The binder covers a surface made mostly of β-strands on a mobile element protein from Candidatus Enterovibrio escacola, where arginine and lysine side chains lie among aromatic rings. None of the binders described here has been made or tested, and both their structures and their binding are predictions.

The target sequence is: MTNILNWPDYNVSQVHESEYDYQVYAELKCPPSFCIHCYTSDLVGFGKRTEILMDIPMHGKRVGIHLNRKRFKCQSCNKTFYELVSRKDEKRRMTKRLIEYIERES

The starting minibinder, 78 residues long, is: GHHETFEVFAPEDASDDEIQDRIEAEVESRGFELAEEGNEYNYPLQIATLRVFDKRLRRYANIDLRRQGDRWIAVVHN

Predicted structure:
């Protein structure tokens, strides 16, 4: 289970394998300590979202990573933000390692 | 009245952030305020669940949203 993702800062809760793909469900182990806007520590939970990222194929199958990203509200500046995903491309629904893989193969 | 519905327009190519902004803006314009818990957007499934405070009626409600093409259909449950 952990081999397919190999992200030590994430918990993998489920891996579902079908004929054509792997669906990996993951979330960040530790919540943020500070607001990304004003850097205070006065945070409360404020919901969540689920996103899907495509990752490098494994054993001839596509890999989709379902990320559960928690949302937080800063009580000092009143702004909200989601957990950052450093391994995600900023613009595409792809992991950075998939982007690099595609670029090498072109 | 008792199970109010509304629509939120979002182009099919809108980003997840733009979709959220449009939905939350419409919810706020209708006199609701998002609660601190119970809010979830599930983009792979194209659904969302919001827990809100109805400022006019002074009570909590849930809003379930589902995408249909270029719009999100919202149903308010009290």
């Amino acid at each position: 289970m952990t081999n397919i993702l190999n992200w030590p800062d994430y918990n993998v809760s489920q891996v579902h394998e079908s004929e054509y793909d792997y669906q990996v469900y993951a979330e960040l182990k530790c919540p943020p300590s500070f607001c990304i806007h004003c850097y205070t520590s006065d945070l409360v939970g404020f919901g969540k979202r689920t996103e899907i990222l495509m990752d490098i194929p494994m054993h001839g199958k596509r890999v989709g990573i379902h990320l559960n990203r928690k949302r937080f509200k800063c009580q000092s500046c009143n702004k909200t933000f989601y957990e950052l995903v450093s391994r995600k491309d900023e613009k595409r629904r792809m992991t950075k390692r998939l982007i690099e893989y595609i670029e090498r193969e072109s | 009245g008792h199970h109010e519905t509304f629509e939120v327009f979002a182009p099919e190519d809108a980003s997840d952030d733009e979709i959220q902004d449009r939905i939350e803006a419409e919810v706020e314009s209708r006199g609701f305020e998002l609660a601190e818990e119970g809010n979830e957007y599930n983009y792979p499934l194209q659904i969302a669940t919001l827990r809100v405070f109805d400022k006019r009626l002074r009570r909590y409600a849930n809003i379930d949203l589902r995408r249909q093409g270029d719009r999100w259909i919202a149903v308010v449950h009290n």

The binder's N39, Y41 and Y43 form backbone hydrogen bonds with the target strand carrying K48 and T50. On the binder's first helix, D16, D17 and E24 make salt bridges with target R93, R49 and R71, respectively. Every substitution is in the binder, and each mutant is built from and compared with the reference, the best design so far.

D17→N, E24→R and E40→L together would impair recognition of the target. True? True, recognition is predicted to be severely impaired. The helix gives up the acids that paired with target R49 and R71, and strand residue 40 loses its charge beside target K48. No reliable bound structure emerges, plausibly because this basic surface needs acidic partners.

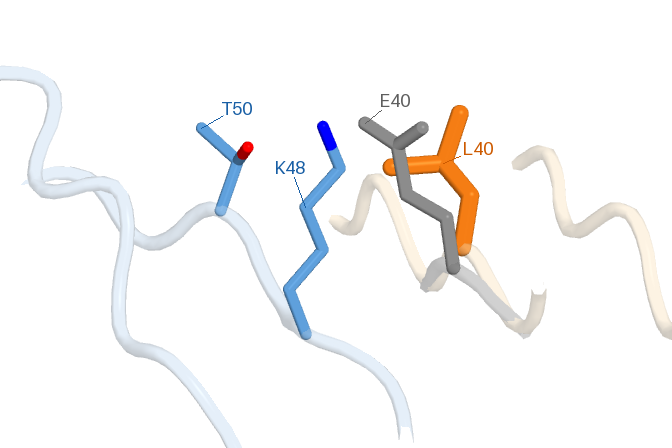
E40→L overlaid on the reference pose near target K48 and T50, with the old side chain gray, the new one orange and target residues blue. Only one of the repeated predictions is pictured each time, with dashes for its possible hydrogen bonds; the discussion ignores those that don't recur across predictions.

What do D17→W, A35→I and E36→V do to complex formation? It is predicted to be strongly disfavoured. The mutant cannot be placed with confidence. Tryptophan cannot replace the salt bridge to target R49, and two β-branched residues may fit poorly in the loop beside target F46.

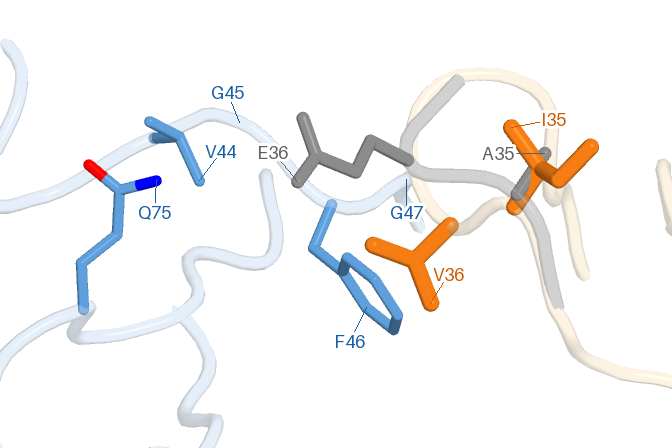
E36→V and A35→I overlaid on the reference pose near target G45, F46 and G47.

Is weaker binding expected with E36→Y, E40→D and N42→S? Yes, much weaker binding is predicted. The original residues rest against target F46 and K48 and graze target T50, respectively. The mutant's position is uncertain, so its contacts cannot explain the drop.

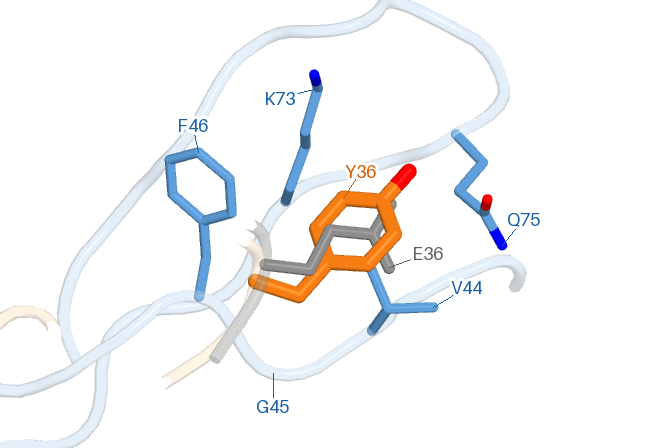
E36→Y near target G45, F46 and K73.

D16→S with D17→S would impair recognition. True? True, a large loss is predicted. Serine cannot sustain the salt bridges to target R93 and R49, and no dependable complex is found. This suggests that at least one of these helix acids matters.

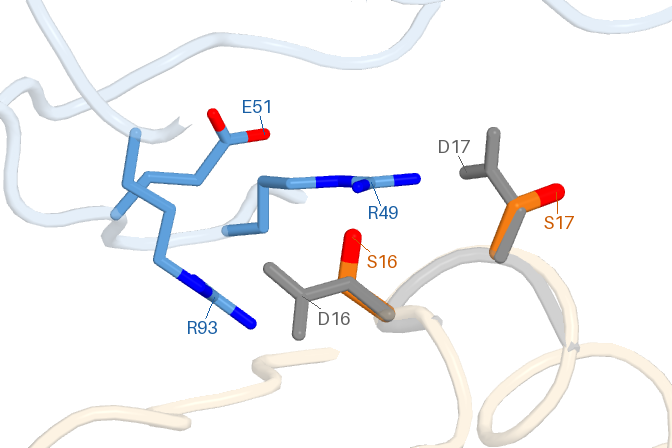
D16→S and D17→S overlaid on the reference pose near target R49, E51 and R93.

How does complex formation respond to N39→D and Y43→Q? It is predicted to be heavily disfavoured. Both original loop residues bond to the target backbone, and the Y43 ring lies against target R49. Losing that flat surface may contribute, although the mutant offers no trustworthy structure to inspect.

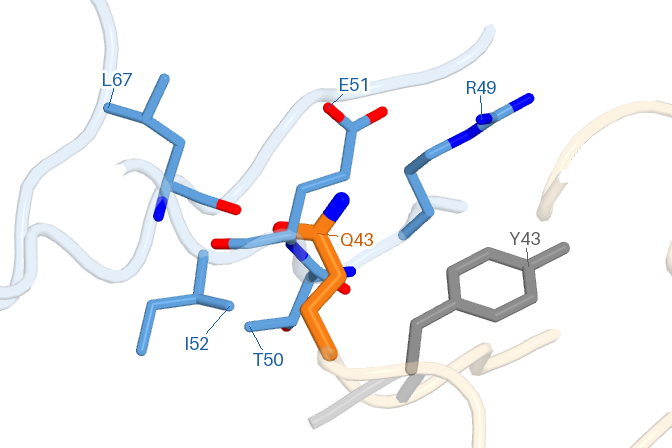
Y43→Q overlaid on the reference pose near target R49 and T50.

Is the D17→L, P44→S mutant predicted to bind less well than the reference? Yes, far weaker binding is expected. Binder P44 nestles against target T50, E51, I52 and H66, and serine offers less nonpolar surface and more flexibility. The acid facing target R49 also goes, and the binder has no clear placement.

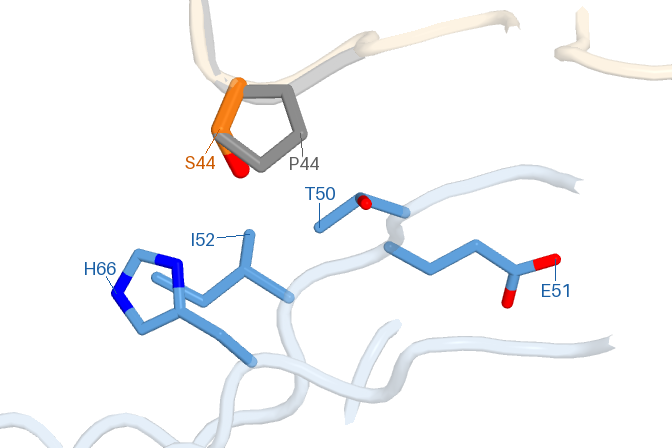
P44→S overlaid on the reference pose near target T50, E51, I52 and H66.

L34→I, E36→A and Y43→F would impair recognition. True? Not true; recognition is predicted to improve. Strand residue 34 and loop residue 36 still touch target F46, whose ring may suit alanine better than glutamate. Binder F43 keeps the contact with target R49 and the backbone bond to target T50, and binder Y41 now also leans on that arginine. All three substitutions pass into the new reference.

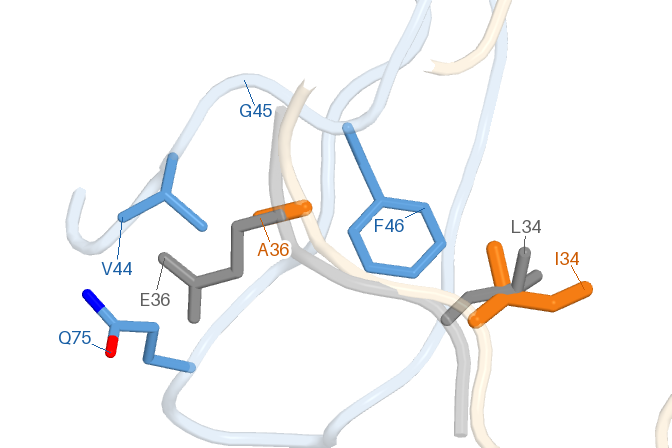
E36→A and L34→I near target G45 and F46.

What is the effect of D17→P and P44→I on complex formation? It is predicted to be strongly disfavoured. No convincing bound arrangement appears. Proline removes the helix's salt bridge to target R49, while isoleucine may not reproduce the loop shape that fitted against target I52 and H66.

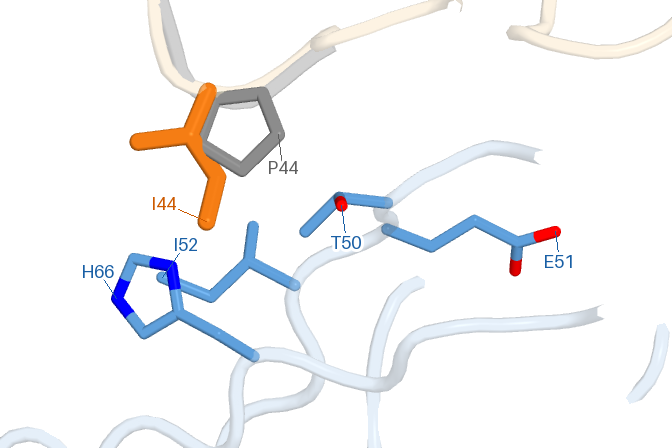
P44→I overlaid on the reference pose near target I52 and H66.

Is weaker binding expected with D16→L, A36→N and N39→Y? Yes, weaker binding is predicted. Binder L16 touches target E51 without repelling it but forfeits the salt bridge to target R93. Binder Y39 adds contacts with target G47 and R71, including a hydrogen bond to the arginine. Target F46 stays against binder N36 but loses binder I34. The losses appear to outweigh the gains.

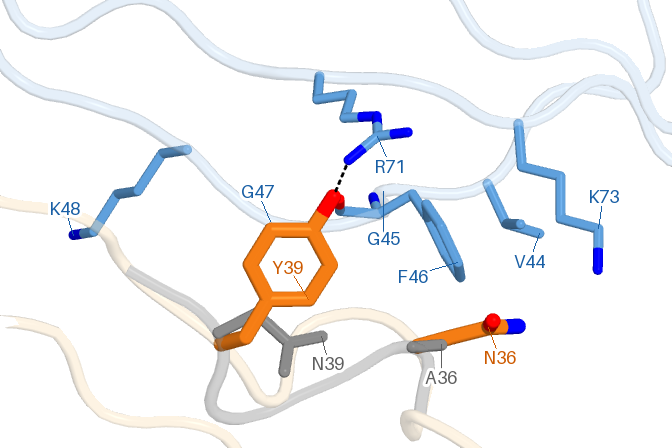
N39→Y and A36→N near target F46, G47 and R71.

E24→W with P44→Y would impair recognition. True? True, and the predicted damage is large. The acid that paired with target R71 is gone, and tyrosine may be too bulky for proline's place by target I52 and H66. Where this mutant would sit is unresolved.

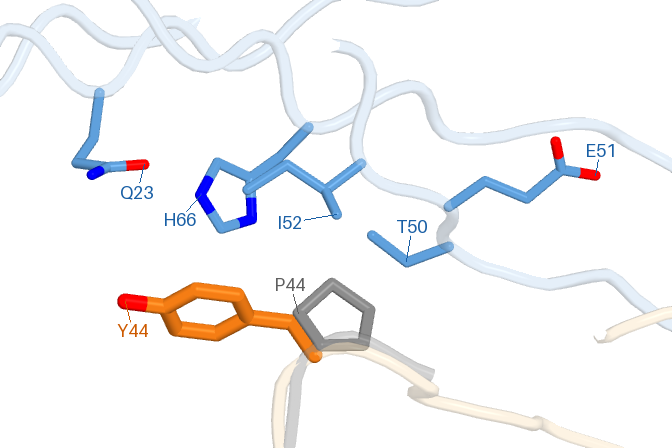
P44→Y overlaid on the reference pose near target Q23, I52 and H66.

How do A35→E, A36→L and F43→I affect complex formation? It is predicted to be greatly disfavoured. Both loop alanines near target F46 grow larger, and a branched side chain replaces the ring against target R49. Either change could spoil the fit, and there is no reliable structure to tell them apart.

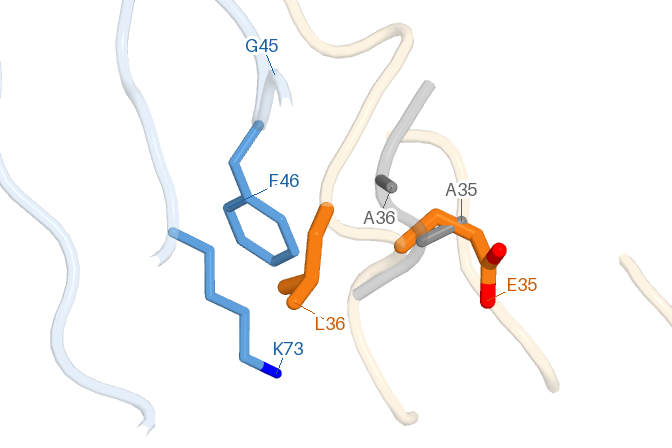
A36→L and A35→E overlaid on the reference pose near target G45, F46 and K73.

Is the E24→L, N39→Q mutant predicted to bind less well than the reference? Yes, much weaker binding is expected. Binder L24 only grazes target R71, where glutamate made a salt bridge, and binder I34 parts from target F46. Binder Q39 gains a hydrogen bond to the target F46 backbone and binder E37 meets target G45, but these apparently do not compensate.

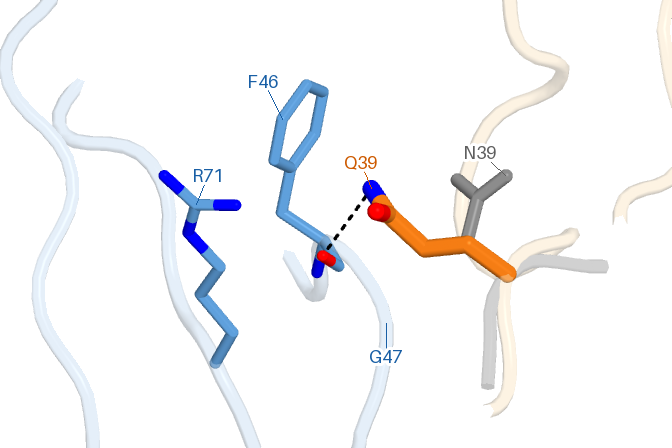
N39→Q near target F46, G47 and R71.

D17→L, Q20→D and A35→R would impair recognition. True? True, a steep decline is predicted. On the helix, D20 gains salt bridges to target R49 and R71, while residue 17 trades its own for packing against target R69, Y82 and E90. Binder D13 reaches target K91, binder P44 leaves target H66, and binder R35 finds no lasting partner. The binder may have shifted into a poorer fit.

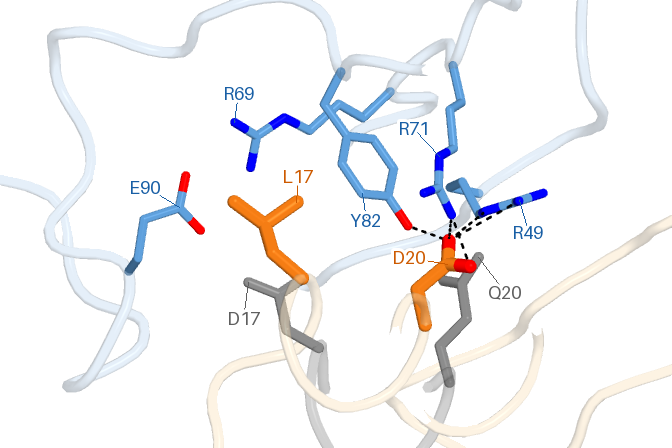
Q20→D and D17→L near target R49, R69, R71 and Y82.

What do Q20→E and I34→L do to complex formation? It is predicted to be favoured. In the reference, Q20 hydrogen-bonds to target R49 and Y82. Glutamate has the same reach and keeps the tyrosine contacts, while forming salt bridges with target R49 and R71, a plausible source of the gain. The restored binder L34 still lies against target F46. This mutant becomes the reference.

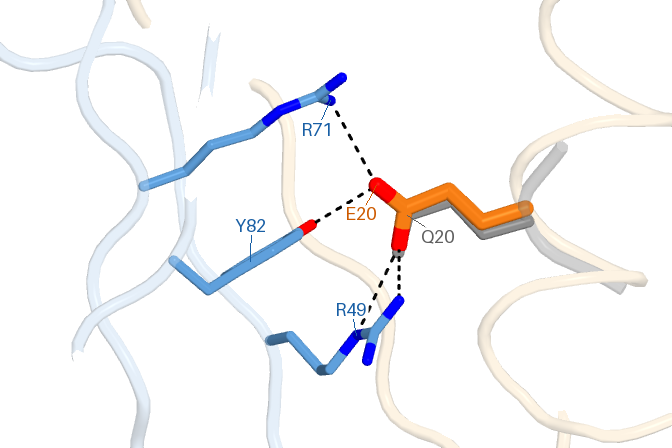
Q20→E near target R49, R71 and Y82.

Is weaker binding expected with A36→N, N39→P and F43→Y? No; better binding is predicted. Binder P39 settles against target F46 and keeps the backbone bond to target K48, and binder E37 adds one to target G47. Proline may hold the loop in a shape suited to this pairing. Binder Y43 preserves phenylalanine's contacts, though N36 only brushes the target and E20 loses its bridge to target R71. The reference takes on all three substitutions.

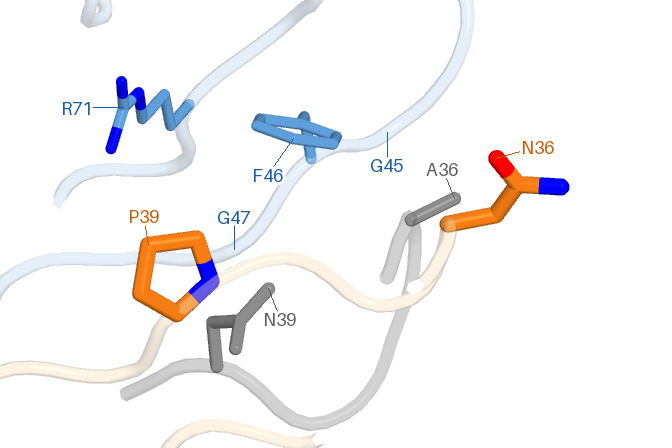
N39→P and A36→N near target G45, F46 and G47.

D16→Y with E40→D would impair recognition. True? Not true; predicted recognition stays about steady. Binder Y16 lies against target R49, E51 and R93, shedding both a salt bridge and a nearby like charge, while binder D40 gains a salt bridge to target K48. These effects may cancel, and the reference is unchanged.

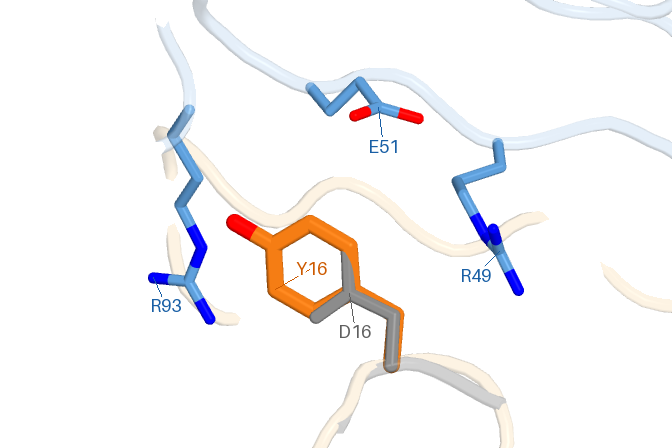
D16→Y near target R49, E51 and R93.

How does complex formation respond to A35→I and E40→K? It is predicted to be sharply disfavoured. Lysine brings a positive charge beside target K48, which probably repels it, and isoleucine adds bulk near target F46. The resulting complex is too uncertain to show which matters more.

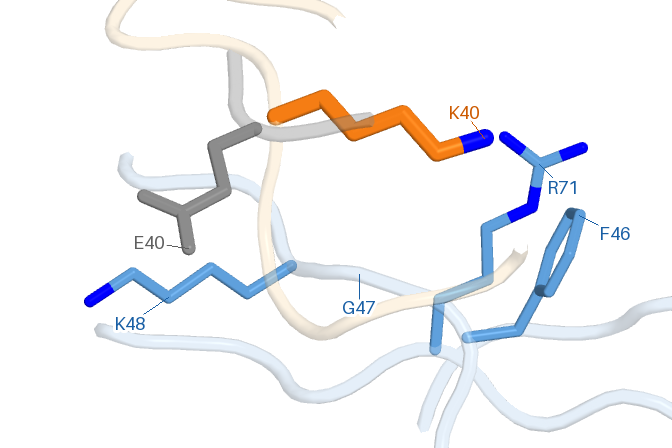
E40→K overlaid on the reference pose near target F46 and K48.

Is the D17→P, A35→I, P39→E mutant predicted to bind less well than the reference? Yes, far weaker binding is expected. It removes an acid facing target R49 and the proline resting on target F46, and enlarges residue 35. Any of these could explain why it finds no well-defined position.

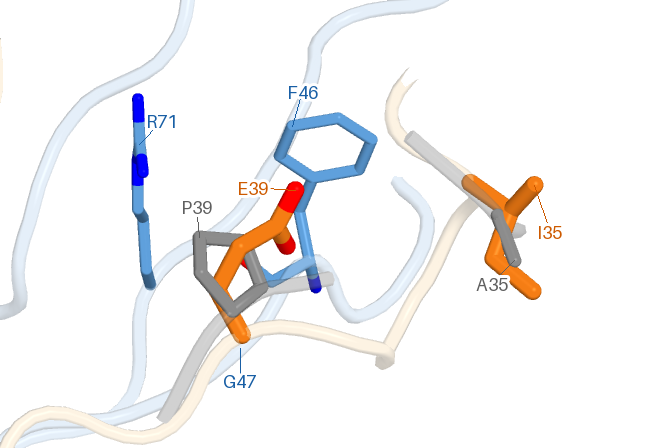
P39→E and A35→I near target F46, G47 and R71.

E20→N with A35→V would impair recognition. True? True, predicted recognition falls greatly. The shorter, neutral N20 still hydrogen-bonds to target Y82 but loses both the packing there and the salt bridge to target R49. Binder Y41 regains contact with that arginine. Since V35, like alanine, only skims target F46, position 20 is the likelier cause.

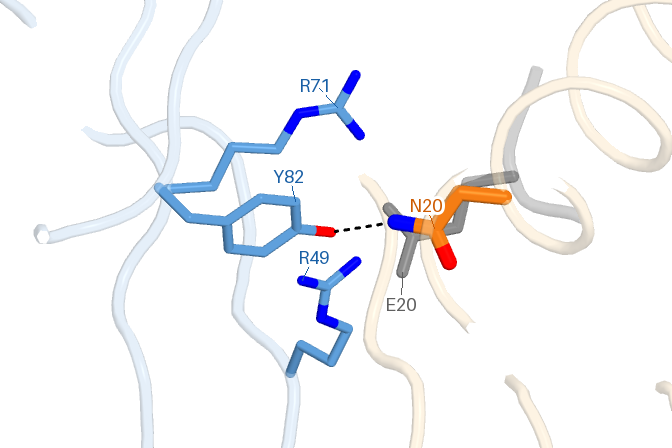
E20→N near target R49, R71 and Y82.

The best design overall differs from the start by Q20→E, E36→N and N39→P. It is predicted to bind far better than the start, through a confidently modelled interface. Its sequence is: GHHETFEVFAPEDASDDEIEDRIEAEVESRGFELANEGPEYNYPLQIATLRVFDKRLRRYANIDLRRQGDRWIAVVHN

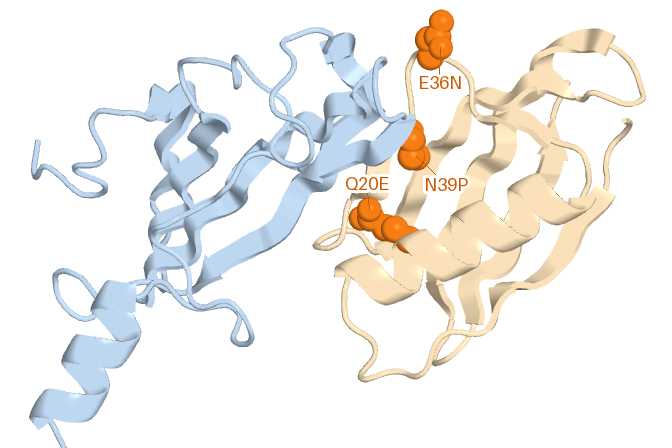
The whole final complex, with the target pale blue, the binder pale orange and side chains that differ from the start as orange spheres.

The predictions favour a binder that pairs its backbone with target G47, K48 and T50 through positions 37, 39, 41 and 43, and turns an acidic helix toward the target's arginines. Binder D17 and E20 serve target R49, with E20 also reaching target Y82, and binder E24 serves target R71. Binder D16 appears more negotiable, since tyrosine is tolerated there alongside D40.

Along the rest of the binder, they favour leucine or isoleucine at 34 and proline at 39 against target F46, an acid at 40 beside target K48, an aromatic ring at 43 over target R49, and proline at 44 against target I52. They argue against removing the acids at 17, 20 or 24, placing positive charge at 24 or 40, replacing P44, or enlarging A35. Because every mutant combines substitutions, each of these preferences is an inference from the overall pattern.